# A nanobody against 4a-hydroxytetrahydrobiopterin dehydratase

A methionine sits at the end of a helix in *Aspergillus* 4a-hydroxytetrahydrobiopterin dehydratase, offering a flexible, nonpolar side chain among charged neighbours. This enzyme is the target, and the binder is a 113-residue nanobody. Every structure and binding outcome described here is computed, not measured.

Target sequence: MASTNAAQWSEGTDHAEADPLLNTLLQQGWQLNDDANAIRKYFRFNTYTKVMDYANCIAIKSKRANHHSELTLKARSVTVLWTTHVPKGLSMKDLRMAEFCEMAAKEMVLAVEGGQEEECGPCGG

Starting nanobody: EVQLVESGGGVVQPGGSLRLSCVASRITVSGRFWAWYRQTPGNQRDWLATIISDEKKFYADSVKGRFTVSRDNAKNTVYLQMNSLRPEDTALYYCRDFAYDYWGQGTLVTVSS

Backbone model:
């Protein structure tokens, strides 16, 4: 199962606070990247309008938190990646923003539960 | 300092209606996302409704079709119109700016015969 012990924490991260939160996020479907310094999750939505509404929610919170993600938007999905560049690593800001992403997907812009990341098949319109 | 003040709660019979208000100070209602929650003793707060814009509103299944969220930017106020109230809607109701973790004191709604 997922483990928090492999994370490459940003310098200054309080591991006692961060480890349980990361473990919860991994259980919620977030994944560490190969360098273990970022977390990433794929969210599926029934409509493009919900995709854009979700992206706007994240953008607004990111601006107020002064912490920004990498977002990949497709017709029915948003993939969100959080990492900290200075100091390089995974930080509490990354985890708190991922926590926000969970809340927004569940309680504001309703994502499809249990959606799996898929490649677009024959895109016929 | 940001303040959110909820009002409009009270005692109402089943099937009745109430309109809750949330007046914001030190921030504008426009350009922000707003949500309503409710809480019963011993439980976590339950999300009810979110307004992103006048044309984009979301509701929990338990209240969809009965509750409507809206806003009046001129009065800097967010509203929750509650119709067809049921005893299980009895709770303390809160509004929240989605981007801030700030809660007011709430307004109590009691639905009883």
């Amino acid at each position: 199962m997922a483990s928090t012990n492999a994370a490459q924490w940003s310098e200054g991260t309080d591991h006692a606070e961060a480890d349980p939160l990361l473990n919860t996020l991994l259980q919620q479907g977030w994944q560490l990247n190969d360098d273990a310094n970022a977390i990433r999750k794929y969210f599926r939505f029934n409509t493009y309008t919900k995709v854009m509404d979700y992206a706007n929610c994240i953008a607004i919170k990111s601006k107020r938190a002064n912490h920004h993600s990498e977002l990949t938007l497709k017709a029915r999905s948003v993939t969100v990646l959080w990492t900290t560049h200075v100091p390089k690593g995974l930080s509490m800001k990354d985890l708190r923003m991922a926590e926000f992403c969970e809340m927004a997907a569940k309680e504001m812009v309703l994502a499809v539960e249990g959606g799996q990341e898929e490649e677009c098949g024959p895109c016929g319109g | 300092e940001v303040q959110l003040v909820e009002s409009g709660g009270g005692v109402v019979q089943p099937g009745g209606s109430l309109r809750l208000s949330c007046v914001a100070s030190r921030i504008t209602v426009s350009g922000r996302f707003w949500a309503w929650y409710r809480q019963t003793p011993g439980n976590q707060r339950d999300w009810l409704a979110t307004i992103i814009s006048d044309e984009k509103k979301f509701y929990a299944d338990s209240v969809k079709g009965r509750f409507t969220v809206s806003r009046d930017n001129a009065k800097n106020t967010v509203y929750l119109q509650m119709n067809s109230l049921r005893p299980e809607d009895t709770a303390l109701y809160y509004c929240r700016d989605f981007a801030y973790d700030y809660w007011g004191q709430g307004t109590l709604v009691t639905v009883s015969s």

Numbering is sequential along each chain and follows no antibody scheme. Substitutions are always in the binder, and each mutant is built from and compared with the current lead.

## CDR2 and CDR3

T50A, R96H and F98K together are predicted to bind worse than the starting design. They remove a hydroxyl from CDR2 and, in CDR3, exchange an arginine for histidine and an aromatic ring for a charged chain. Neither design has a reliable pose, so contacts cannot explain the difference. The starting design remains the lead.

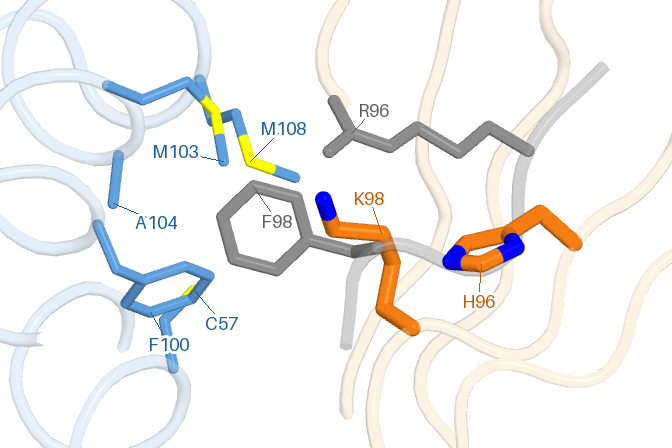
F98K and R96H near target C57, F100, M103, A104 and M108, with old side chains gray, new ones orange and target residues blue. Dashes in these pictures mark polar contacts in a single prediction; the text goes by what most predictions agree on, which may be fewer bonds.

There is reason to expect that F58Y, in CDR2, makes binding stronger. A well-defined pose now emerges, in which Y58 lies against target K50, M108 and V109 and hydrogen-bonds to target D53. Tyrosine differs from phenylalanine only by a hydroxyl, which plausibly anchors the ring where nonpolar surface meets a carboxylate. This mutant becomes the lead.

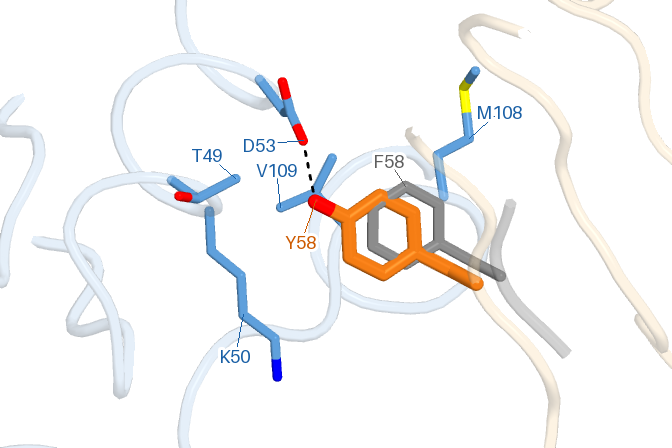
F58Y with target K50, D53, M108 and V109.

In the Y59K mutant, predicted recognition of the target is intact. Tyrosine and lysine alike only graze target L110 from this CDR2 position. Binder R96 loses its packing against target M103, at no evident cost, and the lead keeps Y59.

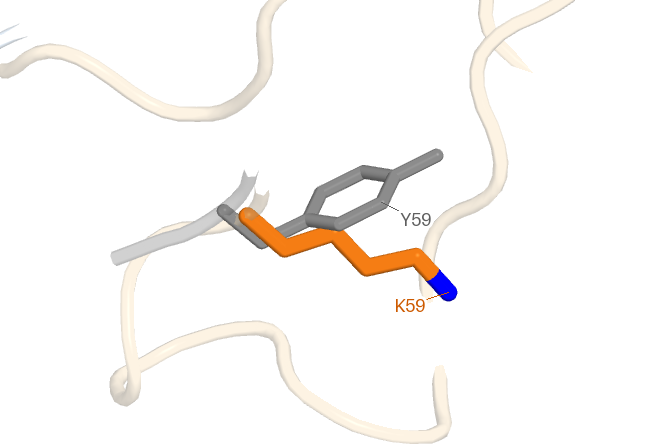
Y59K, with no target residue close enough to draw.

## The helical face around target C57

The combination of F33I, A99V and Y100M helps modelled binding. In CDR1, F33 touches target C57, I60 and M108, whereas the smaller isoleucine keeps only C57. In CDR3, V99 retains alanine's backbone hydrogen bond to target K61 and adds packing against target I60, K61 and F100. Binder M100 rests on target R64, as the tyrosine does, and binder R96 gains a salt bridge to target E107.

The new CDR3 contacts may outweigh the loss in CDR1, though no substitution can be credited alone. All three are carried forward.

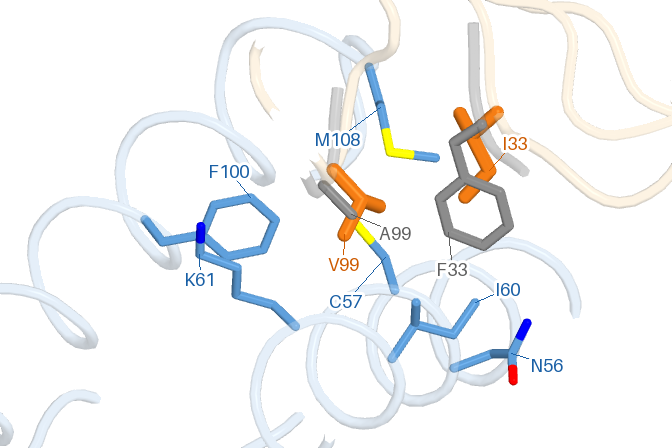
A99V and F33I with target C57, I60, K61, F100 and M108.

With Y59T, the predicted hold on the target is neither tighter nor looser. The tyrosine has no steady target contact in the current lead, and threonine merely brushes target L110. The position appears peripheral, and Y59 stays.

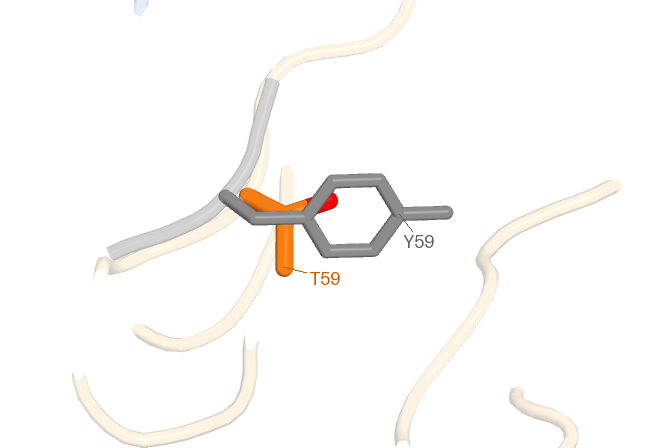
Y59T, with no target residue within drawing range.

For I52V with K56N, both in CDR2, we would expect stronger binding than the current lead's. Valine preserves isoleucine's packing against target D53 and M108. Binder N56 still lies against target D53, but offers a hydrogen bond in place of lysine's salt bridge. A short, neutral donor may fit here more readily than a long, flexible cation, although the two substitutions cannot be separated. Both enter the lead.

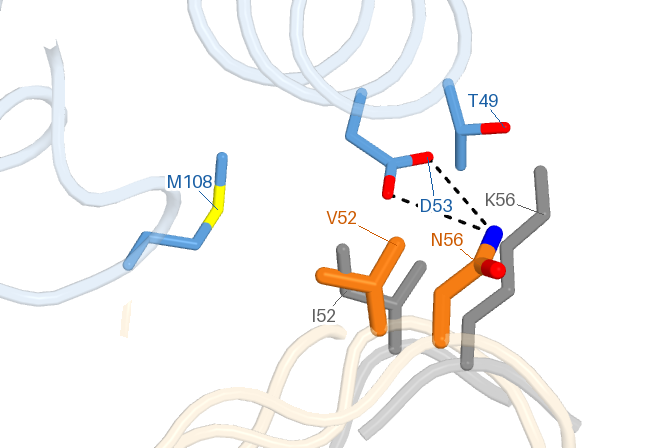
I52V and K56N with target T49, D53 and M108.

The computed call on I33W, K57P, D97E and Y102F together is better binding. Isoleucine at 33 now touches target C57 and M108, and tryptophan extends that coverage to target N56 and I60. Binder positions 57, 97 and 102 make no steady target contact before or after. Elsewhere, binder V99 slips off target I60, and binder D54 comes near the like charge of target D53.

The broad indole is the most visible candidate for the gain, but the other substitutions could act through loop shape. All four are carried forward.

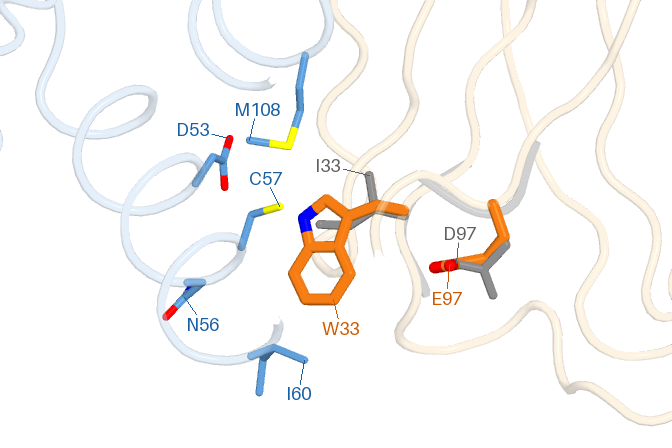
I33W and D97E with target D53, N56, C57, I60 and M108.

## Polar contacts and their aromatic neighbours

There is reason to expect that R32K, N56T, R96Y and V99L together make binding far weaker. In the current lead, binder N56 hydrogen-bonds to target D53, R96 pairs with target E107, V99 holds target K61, and R32 sits near the like-charged target R64. The mutant has no reliable pose. Losing the arginine's charge at 96 is a plausible cause, but the blame cannot be apportioned, and the lead stands.

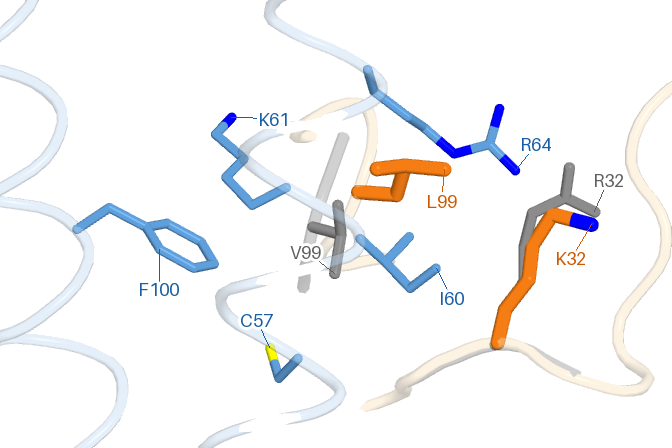
V99L and R32K, laid onto the lead's pose, with target C57, I60, K61, R64 and F100.

In the R96F mutant, predicted recognition is far poorer. The CDR3 arginine packs against target M103 and forms the salt bridge to target E107, while phenylalanine only skims target M108. Binder W33 and V52 also lose target M108, and F98 loses target A104.

New contacts, including a salt bridge from binder D101 to target K61, do not compensate. Arginine's long stem and charged tip seem to suit adjacent methionine and glutamate residues in a way a ring cannot. R96 stays.

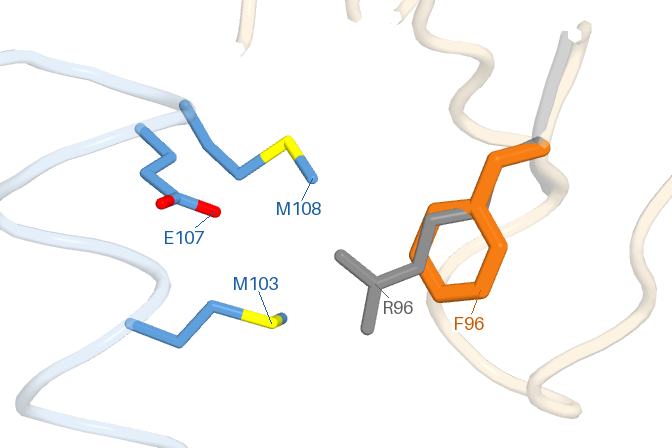
R96F with target M103, E107 and M108.

Taken together, W33F, Y58F and M100Y hurt modelled binding severely. F33 reaches the same target residues as tryptophan, and binder Y100 keeps target R64 while adding target I60. The conspicuous change is at 58, where the ring loses the hydrogen bond to target D53 and all its former packing, touching target L110 instead.

Binder Y37, W47 and V52 also lose packing against target E107, L110 and M108, respectively. This suggests that the binder shifts without its hydroxyl anchor, though the other substitutions may contribute. None is kept.

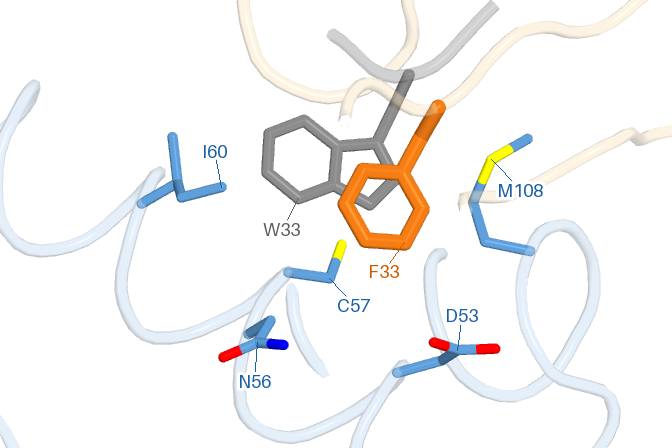
W33F with target D53, N56, C57, I60 and M108.

## The rim of the interface

With Y59R, the predicted hold on the target is much looser. Both side chains only graze target L110, and the sole loss is the packing of binder N56 against target D53. The contacts do not explain so large a drop, particularly as lysine and threonine are tolerated here in earlier leads. Y59 is retained.

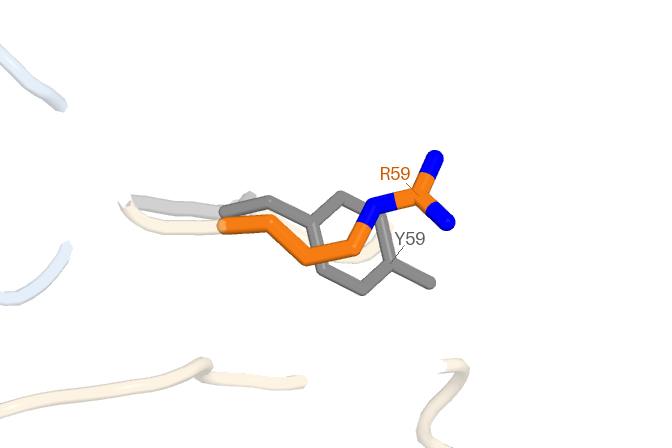
Y59R, with no target residue near enough to show.

For R32G with D54Y, we would expect far weaker binding than the current lead's. The pair removes the like-charge encounters of binder R32 with target R64 and binder D54 with target D53. Neither replacement makes a steady contact, and binder Y58 loses its packing against target D53. Any relief from repulsion may be outweighed by altered CDR1 or CDR2 shape, and the lead is unchanged.

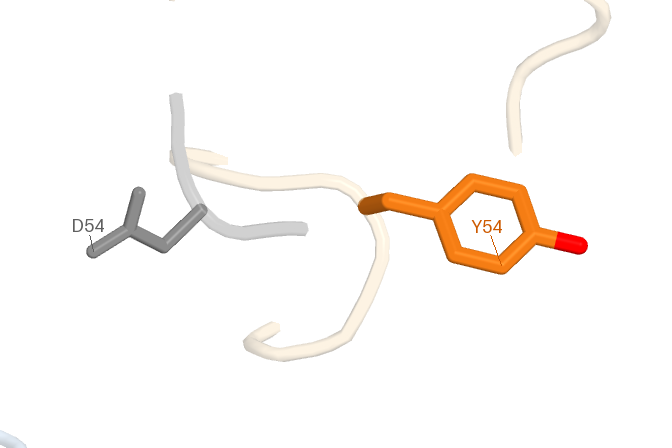
D54Y, with the old binder laid onto the new pose and no target residue close enough to draw.

## The surface around target M108 and D53

The computed call on F98N is much worse binding. The CDR3 phenylalanine nestles among target C57, F100, M103, A104, E107 and M108, whereas asparagine reaches only M108. Binder W33 trades target N56 and I60 for D53 and V109, suggesting that the interface rearranges. A small polar amide probably cannot fill this largely hydrophobic hollow. F98 stays.

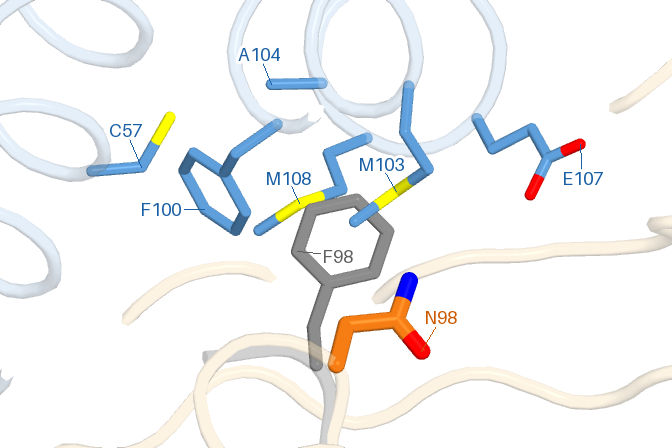
F98N with target C57, F100, M103, A104, E107 and M108.

There is reason to expect that Y58F with R96P makes binding far weaker. The pair removes the groups that bond to target D53 and E107, and proline also constrains the backbone at the base of CDR3. No reliable pose remains to distinguish these effects, and neither substitution is kept.

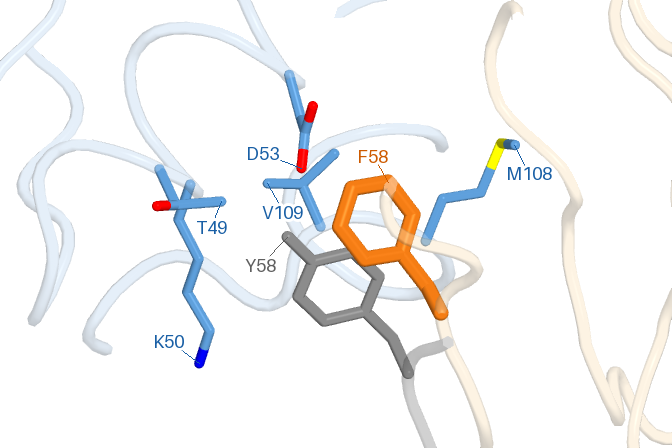
Y58F, from the mutant that also carries R96P, with target K50, D53, M108 and V109.

With Y58F alone, predicted recognition is far poorer. The lead's tyrosine packs against target K50, D53, M108 and V109 and hydrogen-bonds to D53. Deleting just its hydroxyl leaves no dependable pose. This mirrors F58Y and supports the inference that the hydrogen bond helps position the binder. Y58 stays.

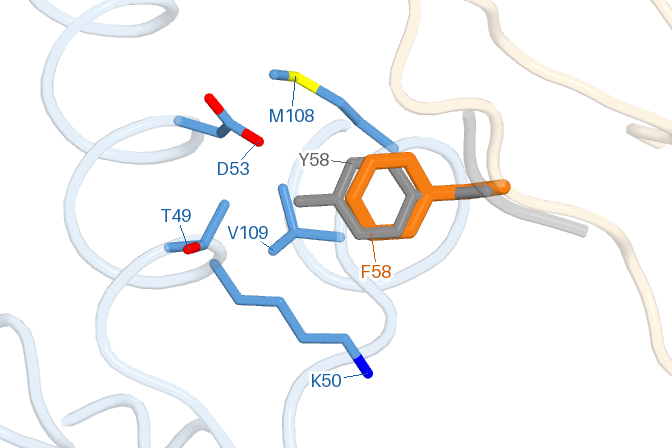
Y58F alone with target K50, D53, M108 and V109.

The combination of W33F, N56S, F98I and V99L badly hurts modelled binding. F33 loses target N56, and binder S56 keeps the hydrogen bond to target D53 but not the packing. I98 retains target F100, M103 and M108 while giving up C57, A104 and E107. L99 keeps its hold on target K61 and adds I60 and R64.

Binder Y37, V52 and R96 also lose packing. Smaller side chains probably leave the centre underfilled, which extra contact at the edge does not repair. The lead stands.

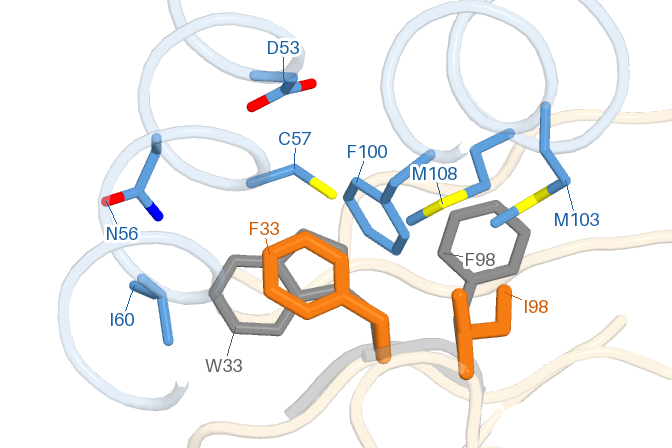
F98I and W33F with target N56, C57, I60, F100, M103 and M108.

With D54E and N56S, the predicted hold is much looser. Glutamate at 54 no longer sits close to target D53, but serine loses both the hydrogen bond and the packing that asparagine makes there. Binder Y37 also stops packing against target E107. Serine may be too short to engage D53 dependably, though it is never tested alone. Neither substitution is kept.

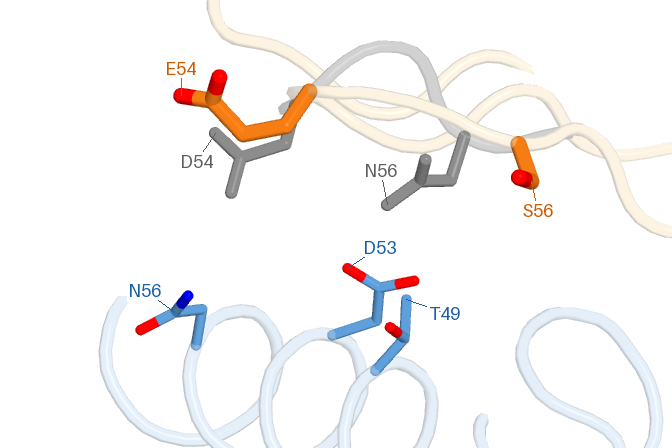
N56S and D54E with target T49, D53 and N56.

## What the target wants

The best design carries F33W, I52V, K56N, K57P, F58Y, D97E, A99V, Y100M and Y102F. It has a confidently modelled interface and is predicted to bind far better than the starting nanobody.

Final nanobody: EVQLVESGGGVVQPGGSLRLSCVASRITVSGRWWAWYRQTPGNQRDWLATIVSDENPYYADSVKGRFTVSRDNAKNTVYLQMNSLRPEDTALYYCREFVMDFWGQGTLVTVSS

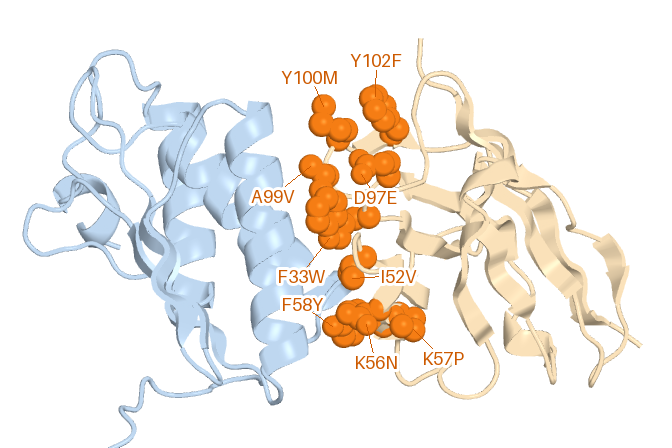
The final complex, with the target pale blue, the binder pale orange and side chains that differ from the start as orange spheres.

The predictions favor a hydrophobic centre around target M108, flanked by partners for target D53 and E107. Single substitutions give the firmest evidence: binder position 58 wants tyrosine with its hydroxyl, 96 favors arginine for the salt bridge, and 98 favors a large nonpolar ring.

Combined mutants support, less directly, tryptophan at binder position 33, valine at 52 and 99, and asparagine at 56. Binder Y37, W47 and T50 add hydrogen bonds to target E107, the latter two through its backbone.

The predictions argue against phenylalanine at 58 or 96, a small polar residue at 98, and arginine at 59. They also caution against assuming that removing the like-charge neighbours at 32 and 54 will help, since a replacement must still preserve the surrounding fit.